Interviewer: The target is a histidine kinase from Duganella: MQTSYSSKRVLIVDDNAQAADVASELLDLCGYQTAVAYGGQQGLQAAASFAPDVILLDLGMPGMDGFQLAAALRARPDFRDVALVAFSAWGDNFTRQRTRAAGFDQHLTKPASLDEIVDTIAAACHA
The starting antibody, heavy-chain variable domain then light-chain variable domain: VH: DVKLVESGGGLVKPGGSLKLSCAASGFTFSDSFMSWVRQTPEKRLEWVAIILRSESLKYYSDSVKGRFTISRDNAKNTLYLQMSSLKSEDTAMYYCTREERKPGTDAKYIYWGQGTSVTVSS VL: DIQMTQSPASLSASVGETVTITCRASGNVYGVLAWYQQKQGKSPQLLVYNANTLADGVPSRFSGSGSGTQYSLKINSLQPEDFGSYYCQHLRKPPWTFGGGTKLEIK
Every structure and every gain or loss in binding discussed here is a computer's prediction, not a laboratory measurement.

Interviewer: Counting residues straight along each chain, the first variant is heavy-chain p.Arg101Thr, in CDR-H3. It trades a long, positive side chain for a short, neutral one. What happens?

Designer: Predicted affinity hardly moves, so the working design stays as it is. Arg101 forms a salt bridge with the target's Asp28 and hydrogen-bonds to the backbone of Asp28 and Tyr32. Thr101 only grazes Asp28. Those contacts look valuable, yet the model seems to put little weight on them.

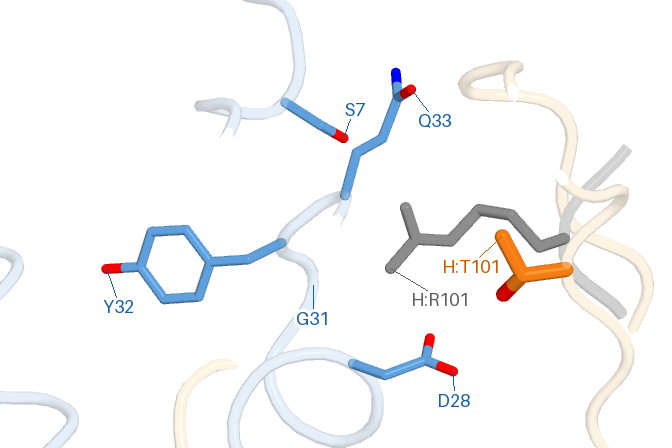
Heavy-chain p.Arg101Thr near the target's Asp28 and Tyr32, with the old side chain in gray, the new one in orange and target residues in blue. Dashes in these pictures mark polar contacts in a single prediction; the text goes by what most predictions agree on, which may be fewer bonds.

Interviewer: Heavy-chain p.Leu57Pro, in CDR-H2, swaps one greasy residue for a more rigid one.

Designer: This variant is predicted to bind about as well as its parent, and it isn't adopted. Leu57 lightly touches the target's Val22 and Glu25; Pro57 settles against Val22. Nearby, Ser54 loses its hydrogen bonds to Glu25, while Asp106 and Thr105 gain some to Gln33. Perhaps the gains and losses offset each other.

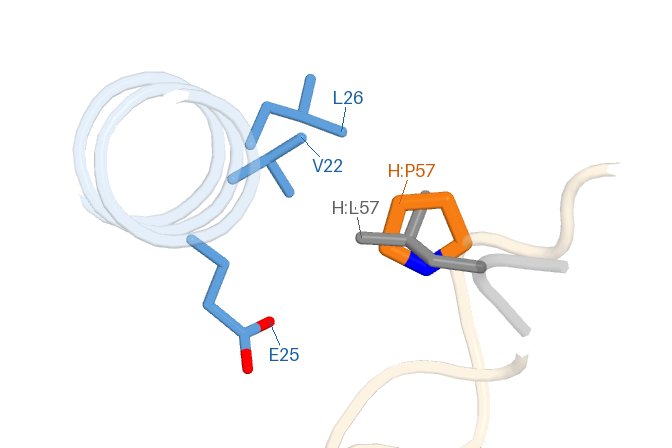
Heavy-chain p.Leu57Pro beside the target's Val22, Glu25 and Leu26.

Interviewer: On the light-chain, p.Leu91Thr puts a small polar residue into CDR-L3.

Designer: No real change in silico, and the working design stands. Leu91 makes only slight contact with the target's Leu29, whereas Thr91's side chain hydrogen-bonds to that residue's backbone. Against that, heavy-chain Tyr59 no longer packs on Leu29, and Lys108 drops its own hydrogen bond there. One new polar contact may simply replace others.

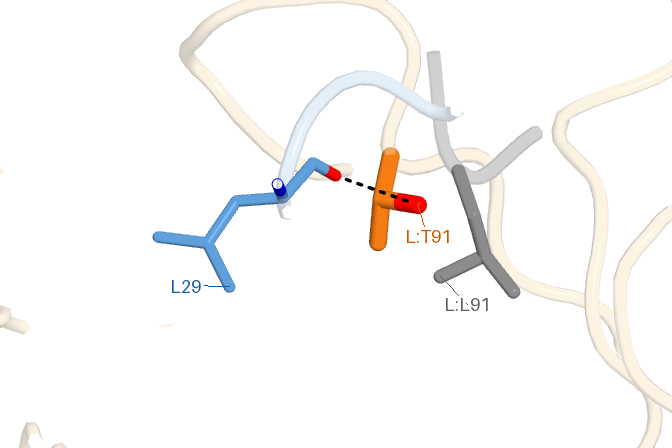
Light-chain p.Leu91Thr facing the target's Leu29.

Interviewer: Now a double variant: heavy-chain p.Arg53Gly in CDR-H2 with light-chain p.Tyr30Arg in CDR-L1.

Designer: The pair is far less likely to bind, by the model, and is dropped. In the working design, Arg53 forms salt bridges with the target's Glu25 and Asp28, and Tyr30 lies against Ala122 and His126. With both swaps, the model can't place the binder reliably, so there are no new contacts to interpret. Glycine has no side chain to offer those acids, but this variant alone can't say which swap does the damage.

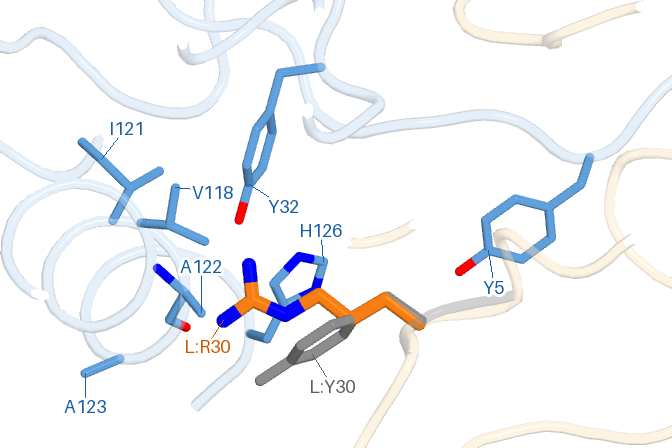
Light-chain p.Tyr30Arg laid onto the earlier design's pose, near the target's Ala122 and His126.

Interviewer: Heavy-chain p.Ile50Leu, in CDR-H2, keeps the residue greasy and the same size.

Designer: It underperforms in silico, so Ile50 stays. Leu50 actually packs on the target's Leu29, which Ile50 only brushes. But the whole pose shifts: Ser54's side chain loses its hydrogen bond to Glu25, Tyr59 leaves Leu29, and light-chain Tyr30 leaves Ala122. The likelier cause is that wider disturbance, not the contact at position 50.

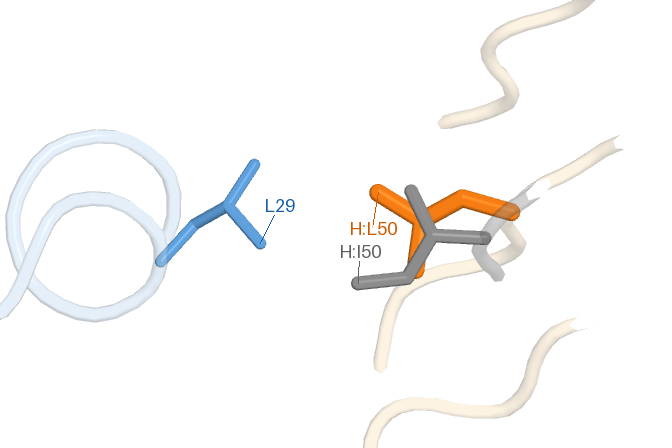
Heavy-chain p.Ile50Leu near the target's Leu29.

Interviewer: Heavy-chain p.Arg53Tyr returns to CDR-H2, with an aromatic ring replacing the positive charge.

Designer: Predicted affinity falls sharply, and Arg53 remains. Again the model finds no binding pose it trusts. Tyrosine is large and can hydrogen-bond, but it carries no positive charge to pair with the target's Glu25 and Asp28, which probably matters here. This swap acts alone, so losing Arg53 is enough to cause a large drop. The share owed to light-chain p.Tyr30Arg in the earlier pair is still unknown.

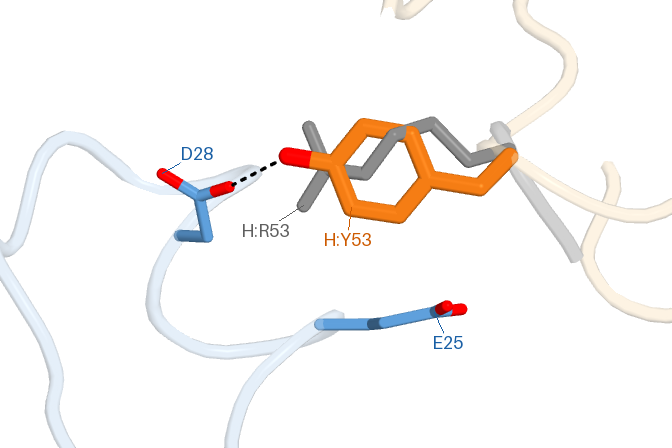
Heavy-chain p.Arg53Tyr with the target's Glu25 and Asp28.

Interviewer: Another pair: heavy-chain p.Gly104Glu in CDR-H3 and light-chain p.Val32Lys in CDR-L1. Both add charge.

Designer: Together they are predicted to strengthen binding, and both are carried forward. The contacts don't really show why. Neither Gly104 nor Glu104 holds a steady contact with the target, and Lys32 touches Cys30 and Gly31 only lightly, where Val32 touched Cys30. Elsewhere, the backbone of heavy-chain Asp106 gains a hydrogen bond to Ser7, and light-chain Tyr30 moves from Ala122 and His126 to Ala127. Neither swap can claim the credit.

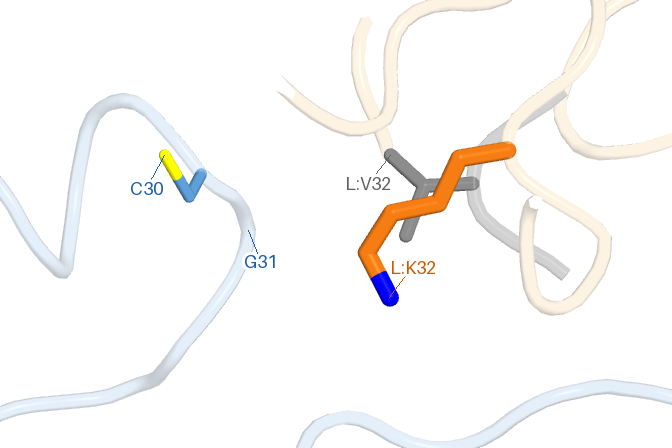
Light-chain p.Val32Lys, one of the two swaps, near the target's Cys30 and Gly31.

Interviewer: On that new working design, light-chain p.Arg92Tyr replaces a charged residue in CDR-L3 with an aromatic one.

Designer: The variant outperforms its parent in silico, and Tyr92 is kept. Arg92 hydrogen-bonds to the target's Tyr32. Tyr92 instead packs on Val118 and Ala122 and hydrogen-bonds to Asp119. An aromatic ring with a polar end plausibly suits a patch that is mostly greasy with an acid beside it.

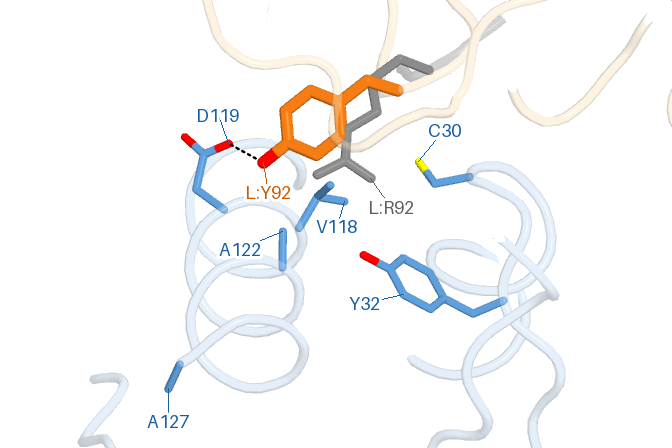
Light-chain p.Arg92Tyr among the target's Tyr32, Val118, Asp119 and Ala122.

Interviewer: Heavy-chain p.Arg101Lys in CDR-H3 comes with light-chain p.Tyr30Leu in CDR-L1. One keeps its charge; the other loses its ring.

Designer: The pair is predicted to diminish binding, so neither is kept. Lys101 holds on to the salt bridge with the target's Asp28 but gives up Arg101's contacts with Gly31 and Tyr32. Leu30 still packs on His126 but no longer on Ala122. Less contact on both sides may explain the drop, though nothing here separates the two swaps.

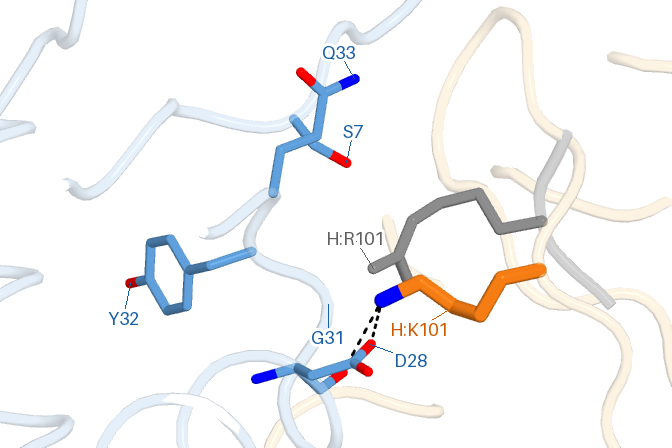
Heavy-chain p.Arg101Lys near the target's Asp28, Gly31 and Tyr32.

Interviewer: Light-chain p.Trp96Arg, in CDR-L3, exchanges a big aromatic side chain for a positive one.

Designer: It is more likely to bind, by the model, and Arg96 joins the working design. Trp96 packs on the target's Leu29; Arg96's side chain hydrogen-bonds to Leu29's backbone instead. Heavy-chain Arg53 and Leu57 also pack on Glu25 in the new model. A polar contact seems to serve at least as well as greasy packing at this spot.

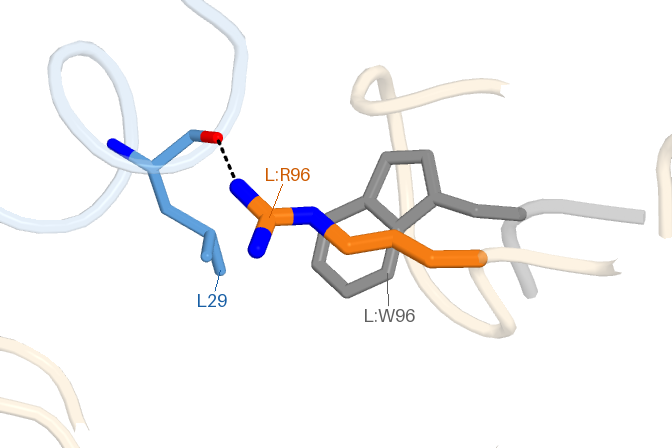
Light-chain p.Trp96Arg at the target's Leu29.

Interviewer: Two threonines arrive together in the CDR3 loops: heavy-chain p.Asp106Thr and light-chain p.Tyr92Thr.

Designer: Predicted affinity falls, and both are left out. Thr106 still packs on the target's Ser7 and Gln33 and reaches Gly31's backbone, but Asp106's hydrogen bonds to Ser7 are gone. Tyr92 packs on Cys30 and Val118, while Thr92 has only a faint touch on Leu29. Threonine is too small to replace the ring's packing, a plausible part of the loss, but the pair doesn't isolate it.

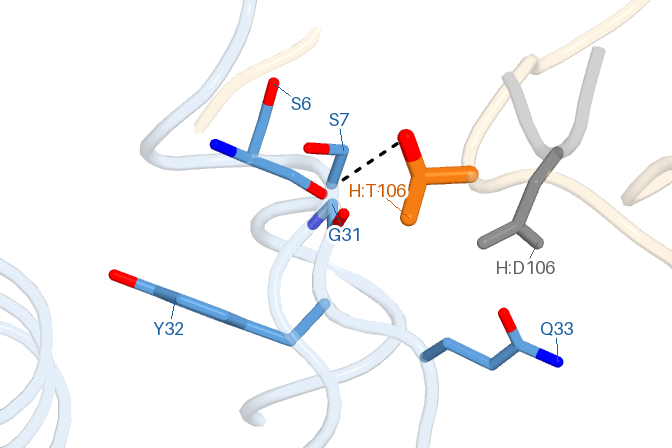
Heavy-chain p.Asp106Thr near the target's Ser7, Gly31 and Gln33.

Interviewer: Heavy-chain p.Arg101Glu, back in CDR-H3, reverses the charge.

Designer: The model sees almost no difference, and Arg101 stays. That is surprising, because Glu101 loses the salt bridge and sits close to the target's Asp28, which is also negative. The contacts don't account for such tolerance. It does agree with p.Arg101Thr, which also gave up the salt bridge at little predicted cost.

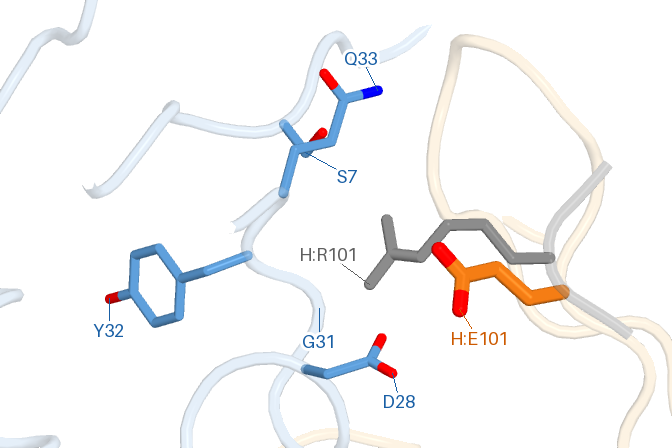
Heavy-chain p.Arg101Glu close to the target's Asp28.

Interviewer: Heavy-chain p.Ser54Arg puts a long, positive side chain into CDR-H2.

Designer: Predicted binding stays level, so Ser54 remains. Ser54 hydrogen-bonds to the target's Glu25 through both backbone and side chain. Arg54 keeps the backbone bond, adds salt bridges with Asp21 and Glu25, and packs on Val22. Meanwhile light-chain Lys93 loses its packing on Cys30 and Val118, which may cancel the benefit.

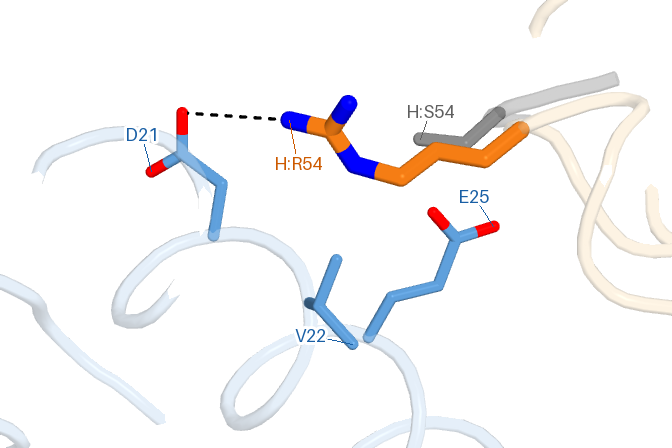
Heavy-chain p.Ser54Arg near the target's Asp21, Val22 and Glu25.

Interviewer: Light-chain p.Lys32Thr, in CDR-L1, shortens one of the residues carried forward earlier.

Designer: It makes no clear difference in silico, and Lys32 is retained. In the current model, Lys32 packs on the target's Gly31 and hydrogen-bonds to its backbone; Thr32 merely skims Cys30 and Gly31. So Lys32's contacts don't seem essential. That still doesn't prove Glu104 earned the earlier gain, since the surrounding design has changed.

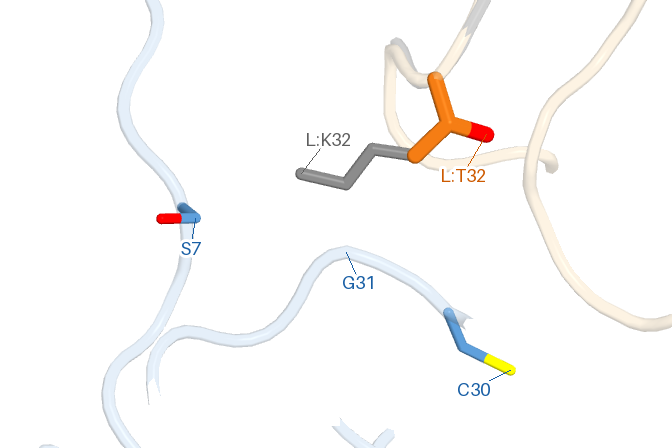
Light-chain p.Lys32Thr by the target's Cys30 and Gly31.

Interviewer: Where does the working design end up?

Designer: The overall best is the variant that added p.Trp96Arg. It carries heavy-chain p.Gly104Glu and light-chain p.Val32Lys, p.Arg92Tyr and p.Trp96Arg, and its predicted affinity is far above the start's.
Final design, heavy-chain then light-chain: VH: DVKLVESGGGLVKPGGSLKLSCAASGFTFSDSFMSWVRQTPEKRLEWVAIILRSESLKYYSDSVKGRFTISRDNAKNTLYLQMSSLKSEDTAMYYCTREERKPETDAKYIYWGQGTSVTVSS VL: DIQMTQSPASLSASVGETVTITCRASGNVYGKLAWYQQKQGKSPQLLVYNANTLADGVPSRFSGSGSGTQYSLKINSLQPEDFGSYYCQHLYKPPRTFGGGTKLEIK

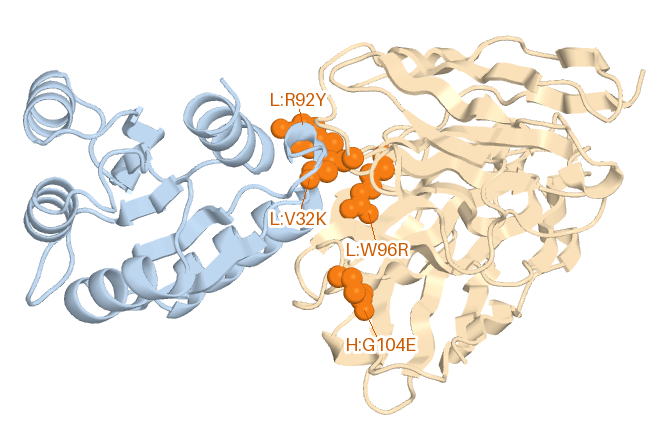
The whole final complex, with the target in pale blue, the binder in pale orange and the side chains that differ from the start as orange spheres.

Interviewer: What does this target want from a binder?

Designer: Above all, the predictions favor arginine at heavy-chain 53, facing the target's Glu25 and Asp28. Tyrosine there is heavily penalized on its own, and glycine is as part of a pair. Heavy-chain 50 favors isoleucine; even leucine costs affinity.

On the light-chain, position 92 favors tyrosine over arginine, packing against Cys30 and Val118. Threonine looks too small, though it was tried only alongside another swap. Position 96 favors arginine, which can hydrogen-bond to Leu29's backbone, over tryptophan. Lys93, untested, forms salt bridges with Asp115 and Asp119, a sensible reason to leave it alone.

Some positions are forgiving. Heavy-chain 101 tolerates threonine and even glutamate, 54 accepts arginine, and 57 accepts proline. Light-chain 91 accepts threonine, and so does 32 in place of lysine. A visible contact, even a salt bridge, doesn't guarantee a predicted benefit.

Other lessons stay tentative. Glu104 helps only as part of a pair, and replacing light-chain Tyr30 or heavy-chain Asp106 appears only in losing pairs, so keeping both is the cautious choice. What to avoid most clearly is removing the positive charge at heavy-chain 53.